# Side-chain swaps in a minibinder against a bacterial histidine kinase

The target is a bacterial histidine kinase.

Target sequence: MDSELAQQQLWQAKLEALAEFAAGAGHEINNPLAVIINRAQRLLEEESDPRRRRELAAIGAQAYRIRDMIGDTMLFGRPPEPVPEACDLAATVSEVAEKLAEVFDATETTVELQMEDCPALYADPLQLKIVISSLLQNAAEATGEQGRVRVTATSVLEGTARFVRLCVIDNGPGLSDIDREHLFDPFYSGRQAGRGLGFGLSKCWRIVDGHRGRIDVSRTPSDETVCTVFWPTVDNGNDDK

Starting binder: SRRRFPDRSLEILKALFDIFYELFKYYDESDDDSDDDIEAILNLLEFLPRFVYKTIAEIWNSLR

Computed backbone of the complex, before any changes:
């Protein structure tokens, strides 16, 4: 009991320290980041020299990357309180997959949506999009060239509580037992700094937990990697229905 | 506080961004189109994500 409480207090202190850094960094640099992004985009719209255009695009891209790192650190350390509403999961998945079409085309990744008719999710719409986008990007990065990504959703009951079981399945390499122990540790050394600077699954875990859902990673019998999210529905926990 | 956040990491980040902001402002206001100016901006922007990542990782790993 006391040892378990001490570990939970340490975990919360770590999250708070990350959130405090992200908040401080945001206060110091978010305004100059926004100026740089907007100005680089404006200069890019006027520029015709291909070399200069590539350089201006690179400035914008790096400024966005820094902004996103700070934002992801805040999402992991102190995610905002969700403002849930009824969300259509299939429509949201289709929208996000369409926005990621260039990412999929660049690696010739096939994406197949096999969505059942499910009850609406009880979700913050922006946070739901962040989770779906992160899961799809994680799958695309895992498969590399000519990968296959499949998205499924089914309605399930656990006792009297109804969830949607959302699965993002990829044919990339799986996780070792050690990698699974550190699945949601954003700083586990499975990925190098500067290559894929994100809190990919770690921020998903925090957002899903804030919605009283669950997320895990496993393998199918055919040796595919599956990210599984159980997300509460609007029918779950609503006594006036 | 039990947090072991390096006090200087935010100061360093701000100083680097102040330098970057002034370089970009000078580049934007200049008609000389210097390749050296934009290369300096790009080098600094390549470094900054790595600095932020290492700082965040140090914060996470230093608490015991």

Every structure here, and every verdict on whether a swap helps, hurts or preserves binding, is computed rather than measured.

## 1. F17->A

F17->A is predicted to impair binding, so the starting design remains the template, the best design so far. On the binder's first helix, F17 lies against the target's I29, P32, L33 and I66. Alanine reaches only I29, and binder Y21, D28 and I38 also lose some packing. A methyl group is probably too small to cover this hydrophobic patch.

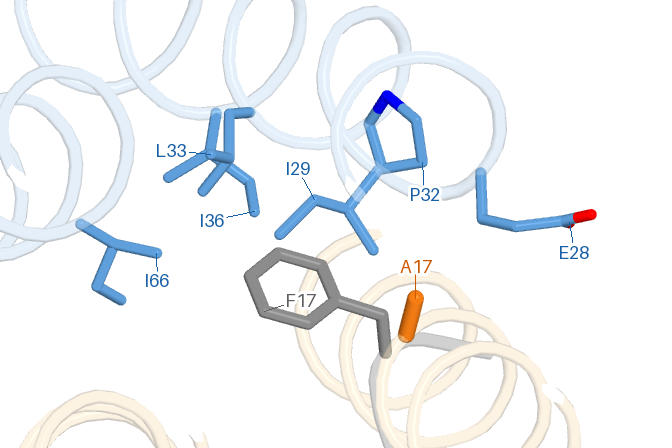
F17->A, with the old side chain gray, the new one orange, and target residues including I29, P32, L33 and I66 blue. Here and below, any dashes link polar atoms that lie close in one sampled model; the text follows the consensus of the predictions, so the two can differ.

## 2. F24->I + I59->G + L63->R

Predicted affinity falls sharply with F24->I + I59->G + L63->R, and the mutant is dropped. In the template, F24 meets target I36, R39, A40 and I59; the binder's own I59 covers target A17, L18 and F21; and L63 rests on target A13 and K14. The mutant cannot be placed reliably, so its contacts are unknown. Glycine could remove packing and loosen the second helix, but no swap can be singled out.

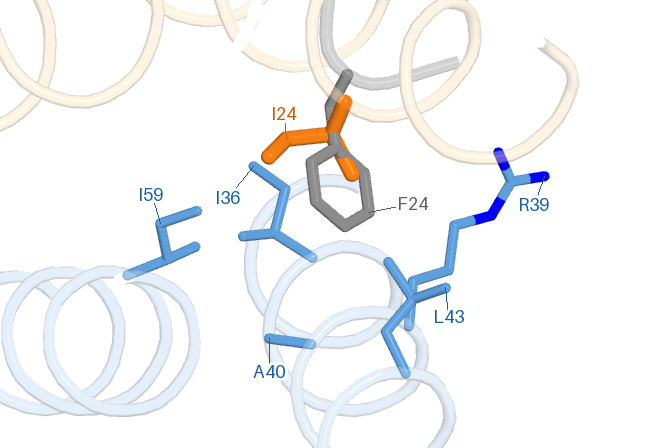
F24->I with target I36, R39, A40, L43 and I59.

## 3. W60->Y

W60->Y leaves predicted binding about the same, and the template keeps tryptophan. The indole sits among target W11, K14, L15, L18, F76 and F187, with a backbone hydrogen bond to K14. Tyrosine gives up L15 and F76, retains the rest and adds a hydrogen bond to target D185. That polar contact may offset the smaller ring.

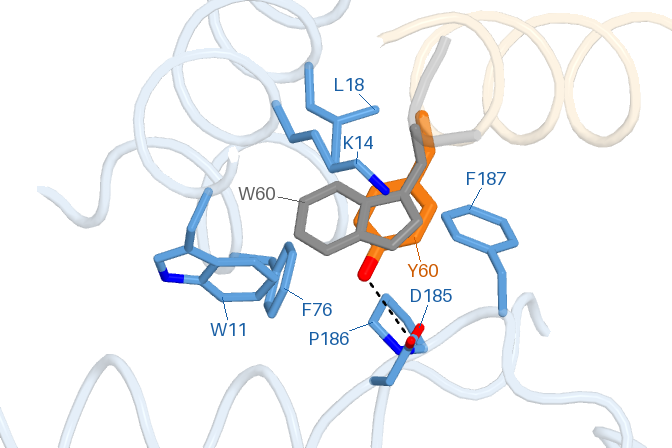
W60->Y among target W11, K14, L18, F76, D185 and F187.

## 4. Y27->W

The Y27->W mutant roughly matches the template in silico and is not adopted. Tyrosine leans on target R52 and hydrogen-bonds to it. Tryptophan loses the bond but spreads across target L43, R52 and L56, while binder F24 leaves target A40. This looks like an even trade of polar for nonpolar contact.

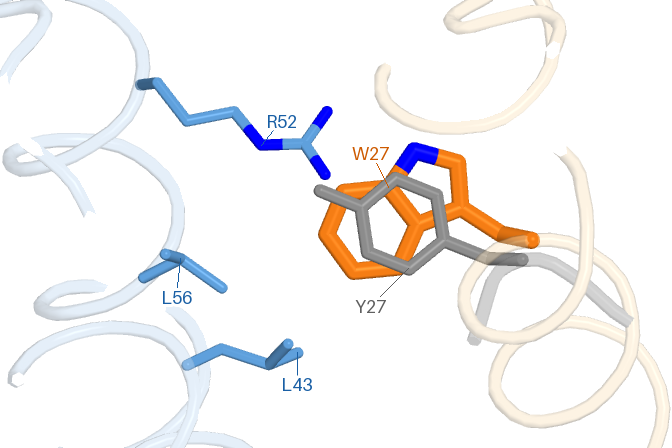
Y27->W beside target L43, R52 and L56.

## 5. D28->E

With D28->E, predicted affinity holds steady, so aspartate stays. Both acids form a salt bridge with target R39. The longer glutamate also reaches target L43, while binder Y21 slips off target P32. The charge pairing seems to accommodate either length.

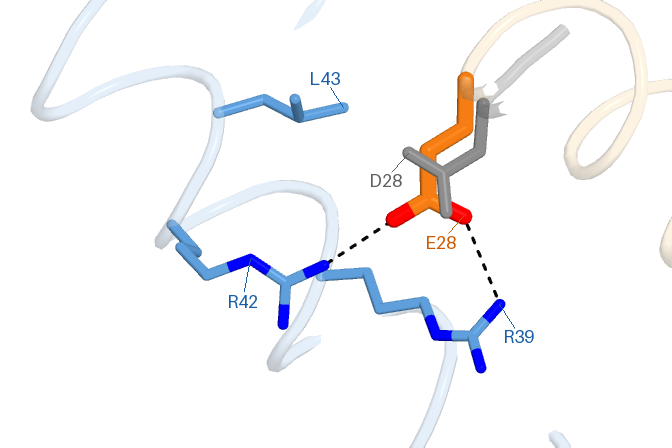
D28->E near target R39, R42 and L43.

## 6. K14->N + V52->T + Y53->F

The K14->N + V52->T + Y53->F mutant is less likely to bind, by the model, and is set aside. Asparagine hydrogen-bonds to target E28, which the lysine only grazes. Threonine stays on target M69, while phenylalanine keeps target F187, gains M69 and loses A193 and L197. Packing also shifts elsewhere. A hydroxyl beside methionine, or the reduced contact with target A193 and L197, could outweigh the new bond, but these effects cannot be separated.

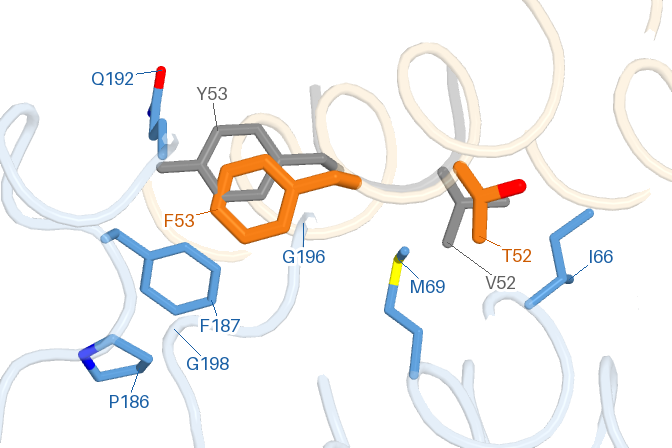
Y53->F and V52->T, with target residues including I66, M69 and F187.

## 7. R3->T

R3->T has no appreciable effect on modelled binding and is not carried forward. Arginine merely brushes target E20, and threonine makes no lasting contact. Although binder D28 loses some packing against target R39, position 3 appears to contribute little.

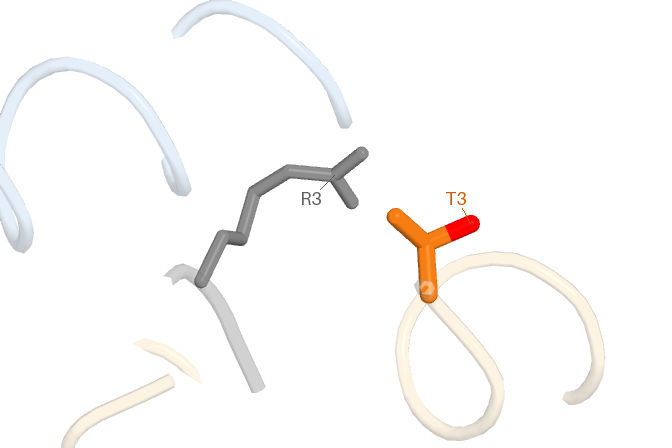
R3->T, with the old binder laid onto the new pose and no target residue close enough to draw.

## 8. F5->L + F20->N + L63->G

Predicted affinity is essentially unchanged by F5->L + F20->N + L63->G, and the template stands. Position 5 has no stable target contact either way. F20 rests on target I36, whereas asparagine hydrogen-bonds to the backbone of target P32 and I36 and makes a backbone hydrogen bond with R39. Glycine largely lets go of target A13 and K14.

The pose also moves: binder L10 leaves target F21, G24 and A25, while binder I12, L13 and L16 pick up target I29, E28 and P32, respectively. Gains and losses apparently balance.

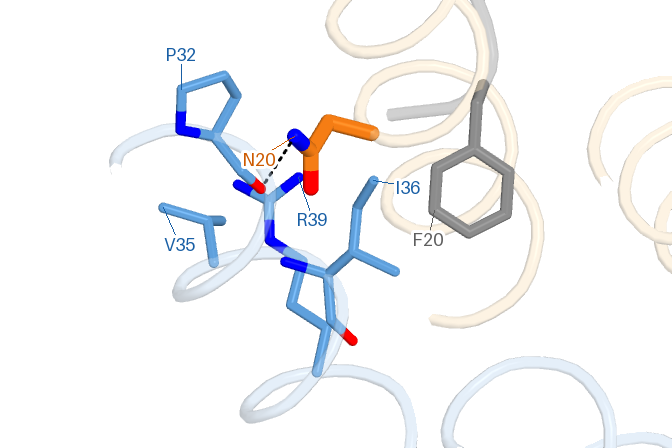
F20->N by target P32, V35, I36 and R39, with the old binder laid onto the new pose.

## 9. V52->I

V52->I is predicted to improve binding, and this mutant becomes the template. On the second helix, valine touches target M69; isoleucine keeps that contact and extends to target I66. Binder I56 also gains target L18, although binder L13 loses target I29. The extra carbon probably fills hydrophobic space while preserving valine's branched shape.

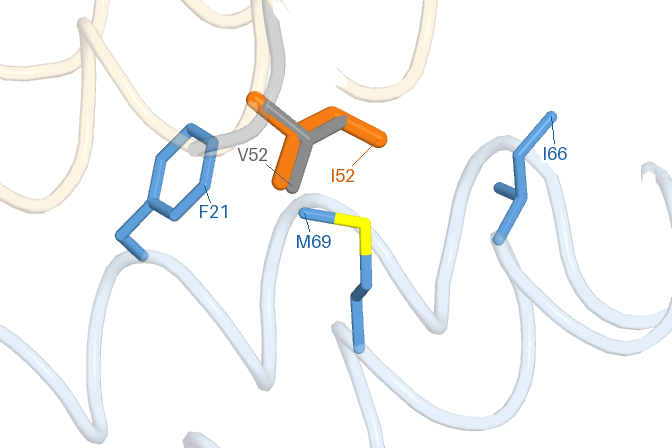
V52->I with target F21, I66 and M69.

## 10. Y27->R + L42->V + L63->K

The Y27->R + L42->V + L63->K mutant underperforms the new template by a wide margin in silico and is discarded. Where tyrosine lightly touches target R52 and L56, arginine puts a positive charge beside R52. Valine settles against target I59, which leucine only skims. Lysine loses the contacts of L63 with target A13 and K14, and binder W60 comes off target F187. Charge repulsion is a plausible cause, though no swap is tested alone.

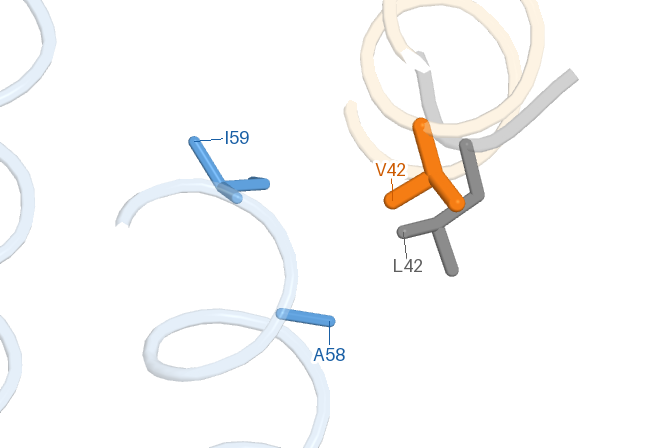
L42->V next to target A58 and I59.

## 11. E46->D + L63->E + R64->L

By the model, E46->D + L63->E + R64->L is about as likely to bind as the template, which is retained. Either acid at 46 scarcely reaches target Q62. Glutamate at 63 abandons target A13 and K14, but leucine at 64 takes over that surface, replacing an arginine that only grazes target L10. The binder's tail seems able to supply a leucine from either position.

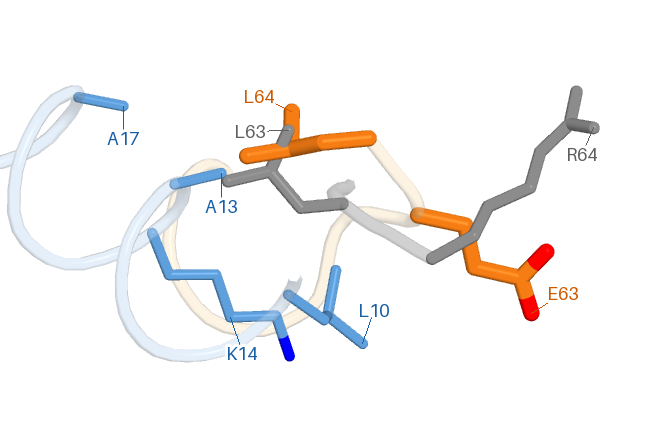
L63->E and R64->L near target L10, A13, K14 and A17.

## 12. D28->Y + E46->Q + T55->S

Predicted affinity falls with D28->Y + E46->Q + T55->S, so none is kept. Tyrosine exchanges the salt bridge to target R39 for packing against target L43. Glutamine loses a marginal contact with target Q62, serine stays on target F21, and binder F24 loses target A40. Since D28->E preserves both the bridge and predicted binding, the missing charge is a reasonable suspect, though the other swaps may contribute.

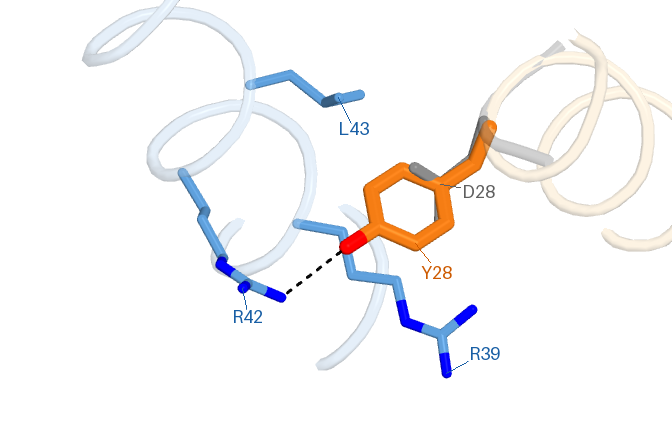
D28->Y beside target R39, R42 and L43.

## 13. D35->V

D35->V is neutral in silico and does not enter the template. Aspartate, early in the second helix, forms a salt bridge with target R51, a residue valine hardly reaches. Binder D28 meanwhile gains target L43. The bridge appears dispensable, as is common for charge pairs exposed to water.

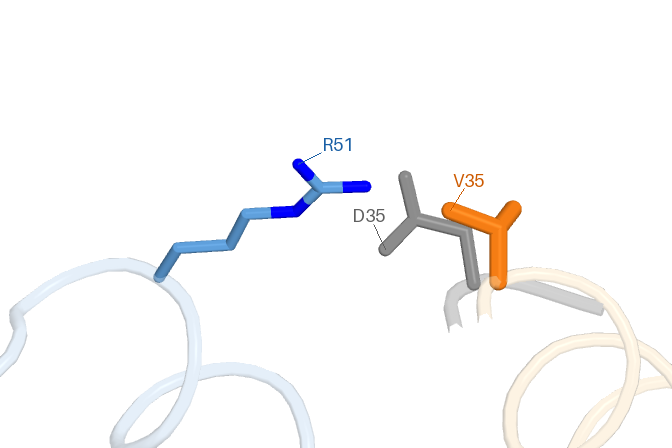
D35->V with target R51.

## 14. L63->F

Modelled binding stays level with L63->F, so leucine remains. The ring keeps target A13 and K14 and adds L10 and A17, but binder W60 loses its backbone hydrogen bond to target K14. The broader packing may be cancelled by that loss, or may count for little at the end of the chain.

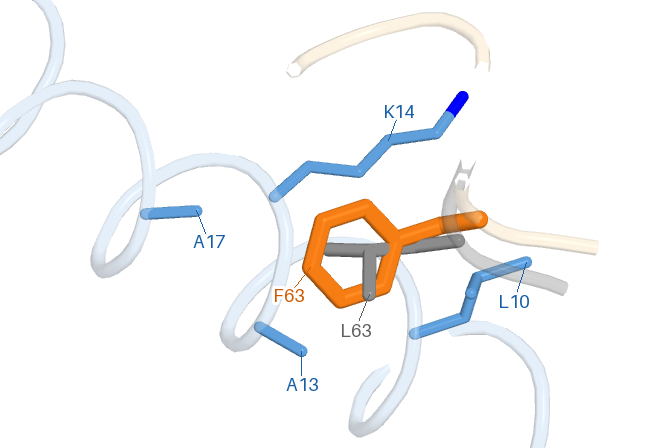
L63->F against target L10, A13, K14 and A17.

## 15. F17->K + Y21->F + I56->M

Together, F17->K + Y21->F + I56->M are predicted to impair binding, and the template is unchanged. Lysine forms a salt bridge with target E28 and keeps I29 and P32, but loses L33 and I36. Position 21 retains target V35 while losing P32 and I36. Methionine keeps the partners of I56, target L18, F21, T73, F187 and F199, and adds M69. Thinner hydrophobic coverage by the first helix would fit with F17->A, although lysine's part is not isolated.

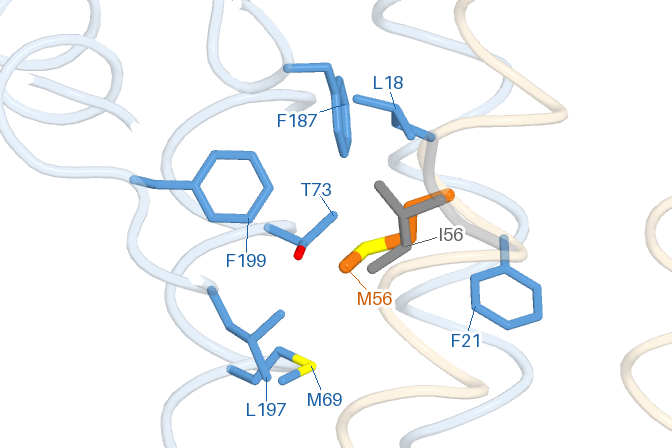
I56->M among target L18, F21, M69, T73, F187 and F199.

## 16. F20->I + D35->G + P49->A

Predicted affinity rises with F20->I + D35->G + P49->A, and all three pass into the template. Each site actually loses contact: isoleucine only brushes target I36, glycine gives up the bridge to target R51, and alanine keeps target I66 but not R65 or M69. Elsewhere, binder L13, L42 and I56 gain packing against target I29, I59 and M69, respectively.

Proline lacks the amide hydrogen needed for regular helical bonding, so replacing it may let the second helix seat better. That remains an inference, since the swaps arrive together.

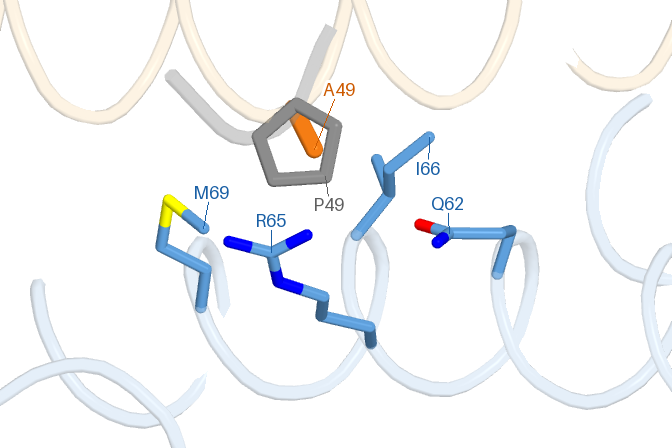
P49->A near target Q62, R65, I66 and M69.

## 17. L13->M + F17->L + F24->L

The L13->M + F17->L + F24->L mutant performs on a par with the template in silico and is not taken up. Position 13 moves from target I29 to F21. Leucine at 17 holds target I29, P32 and L33 but loses I36; at 24 it holds target I36, R39 and A40 and trades I59 for L43. Among other adjustments, binder Y21 gains a hydrogen bond to target R39. In this combination, aliphatic bulk seems an adequate substitute for the rings.

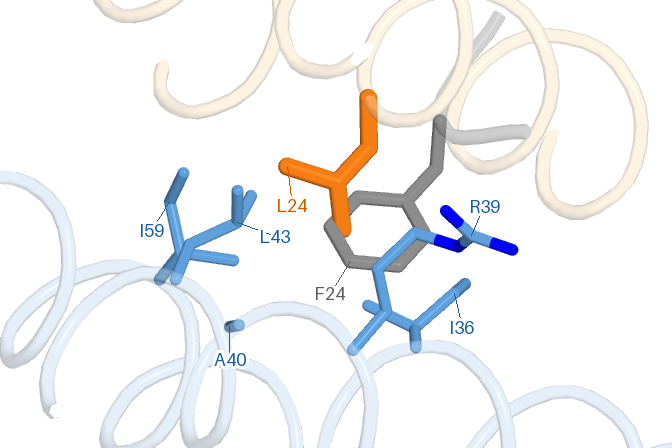
F24->L with target I36, R39, A40, L43 and I59.

## The final design and what the target wants

The best design is mutant 16, carrying F20->I + D35->G + P49->A + V52->I, and it is predicted to bind far better than the start.

Final sequence: SRRRFPDRSLEILKALFDIIYELFKYYDESDDDSGDDIEAILNLLEFLARFIYKTIAEIWNSLR

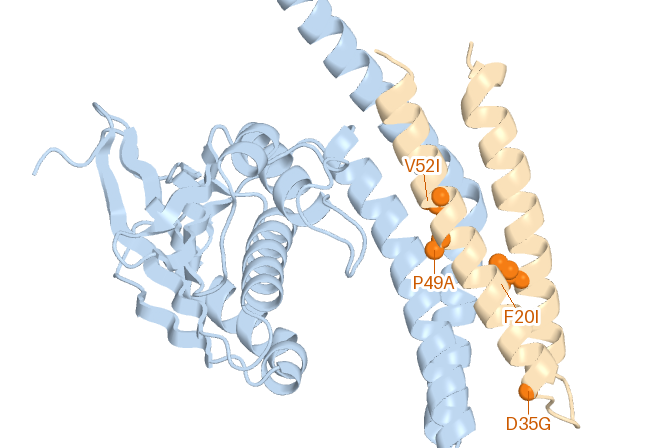
The final complex, with the target pale blue, the binder pale orange and the side chains that differ from the start as orange spheres.

The predictions favor a long hydrophobic face built from both binder helices. On the first, F17 and F24 cover the target's surface from I29 to A40, joined by Y21, while L10 lies on target F21, G24 and A25. Positions 17 and 24 suit large nonpolar side chains, apparently not necessarily aromatic ones.

On the second helix, isoleucine is favored over valine at 52, beside target M69, and this is the only predicted gain traced to a single swap. Binder I56 and I59 supply aliphatic packing against target L18 and F21, and position 60 accepts tryptophan or tyrosine against target W11, K14, L18 and F187. Alanine in place of proline at 49 is favored in the company of I20 and G35.

Among polar contacts, the predictions support an acid at binder position 28 facing target R39. Binder D33 pairs with target R52 but is never varied, and the bridge from position 35 is expendable. They argue against shrinking position 17 to alanine. More tentatively, because the evidence comes from combined swaps, they disfavor lysine at 17, threonine at 52, glycine at 59, loss of the acid at 28, and positive charges at 27 and 63, near the target's own R52 and K14.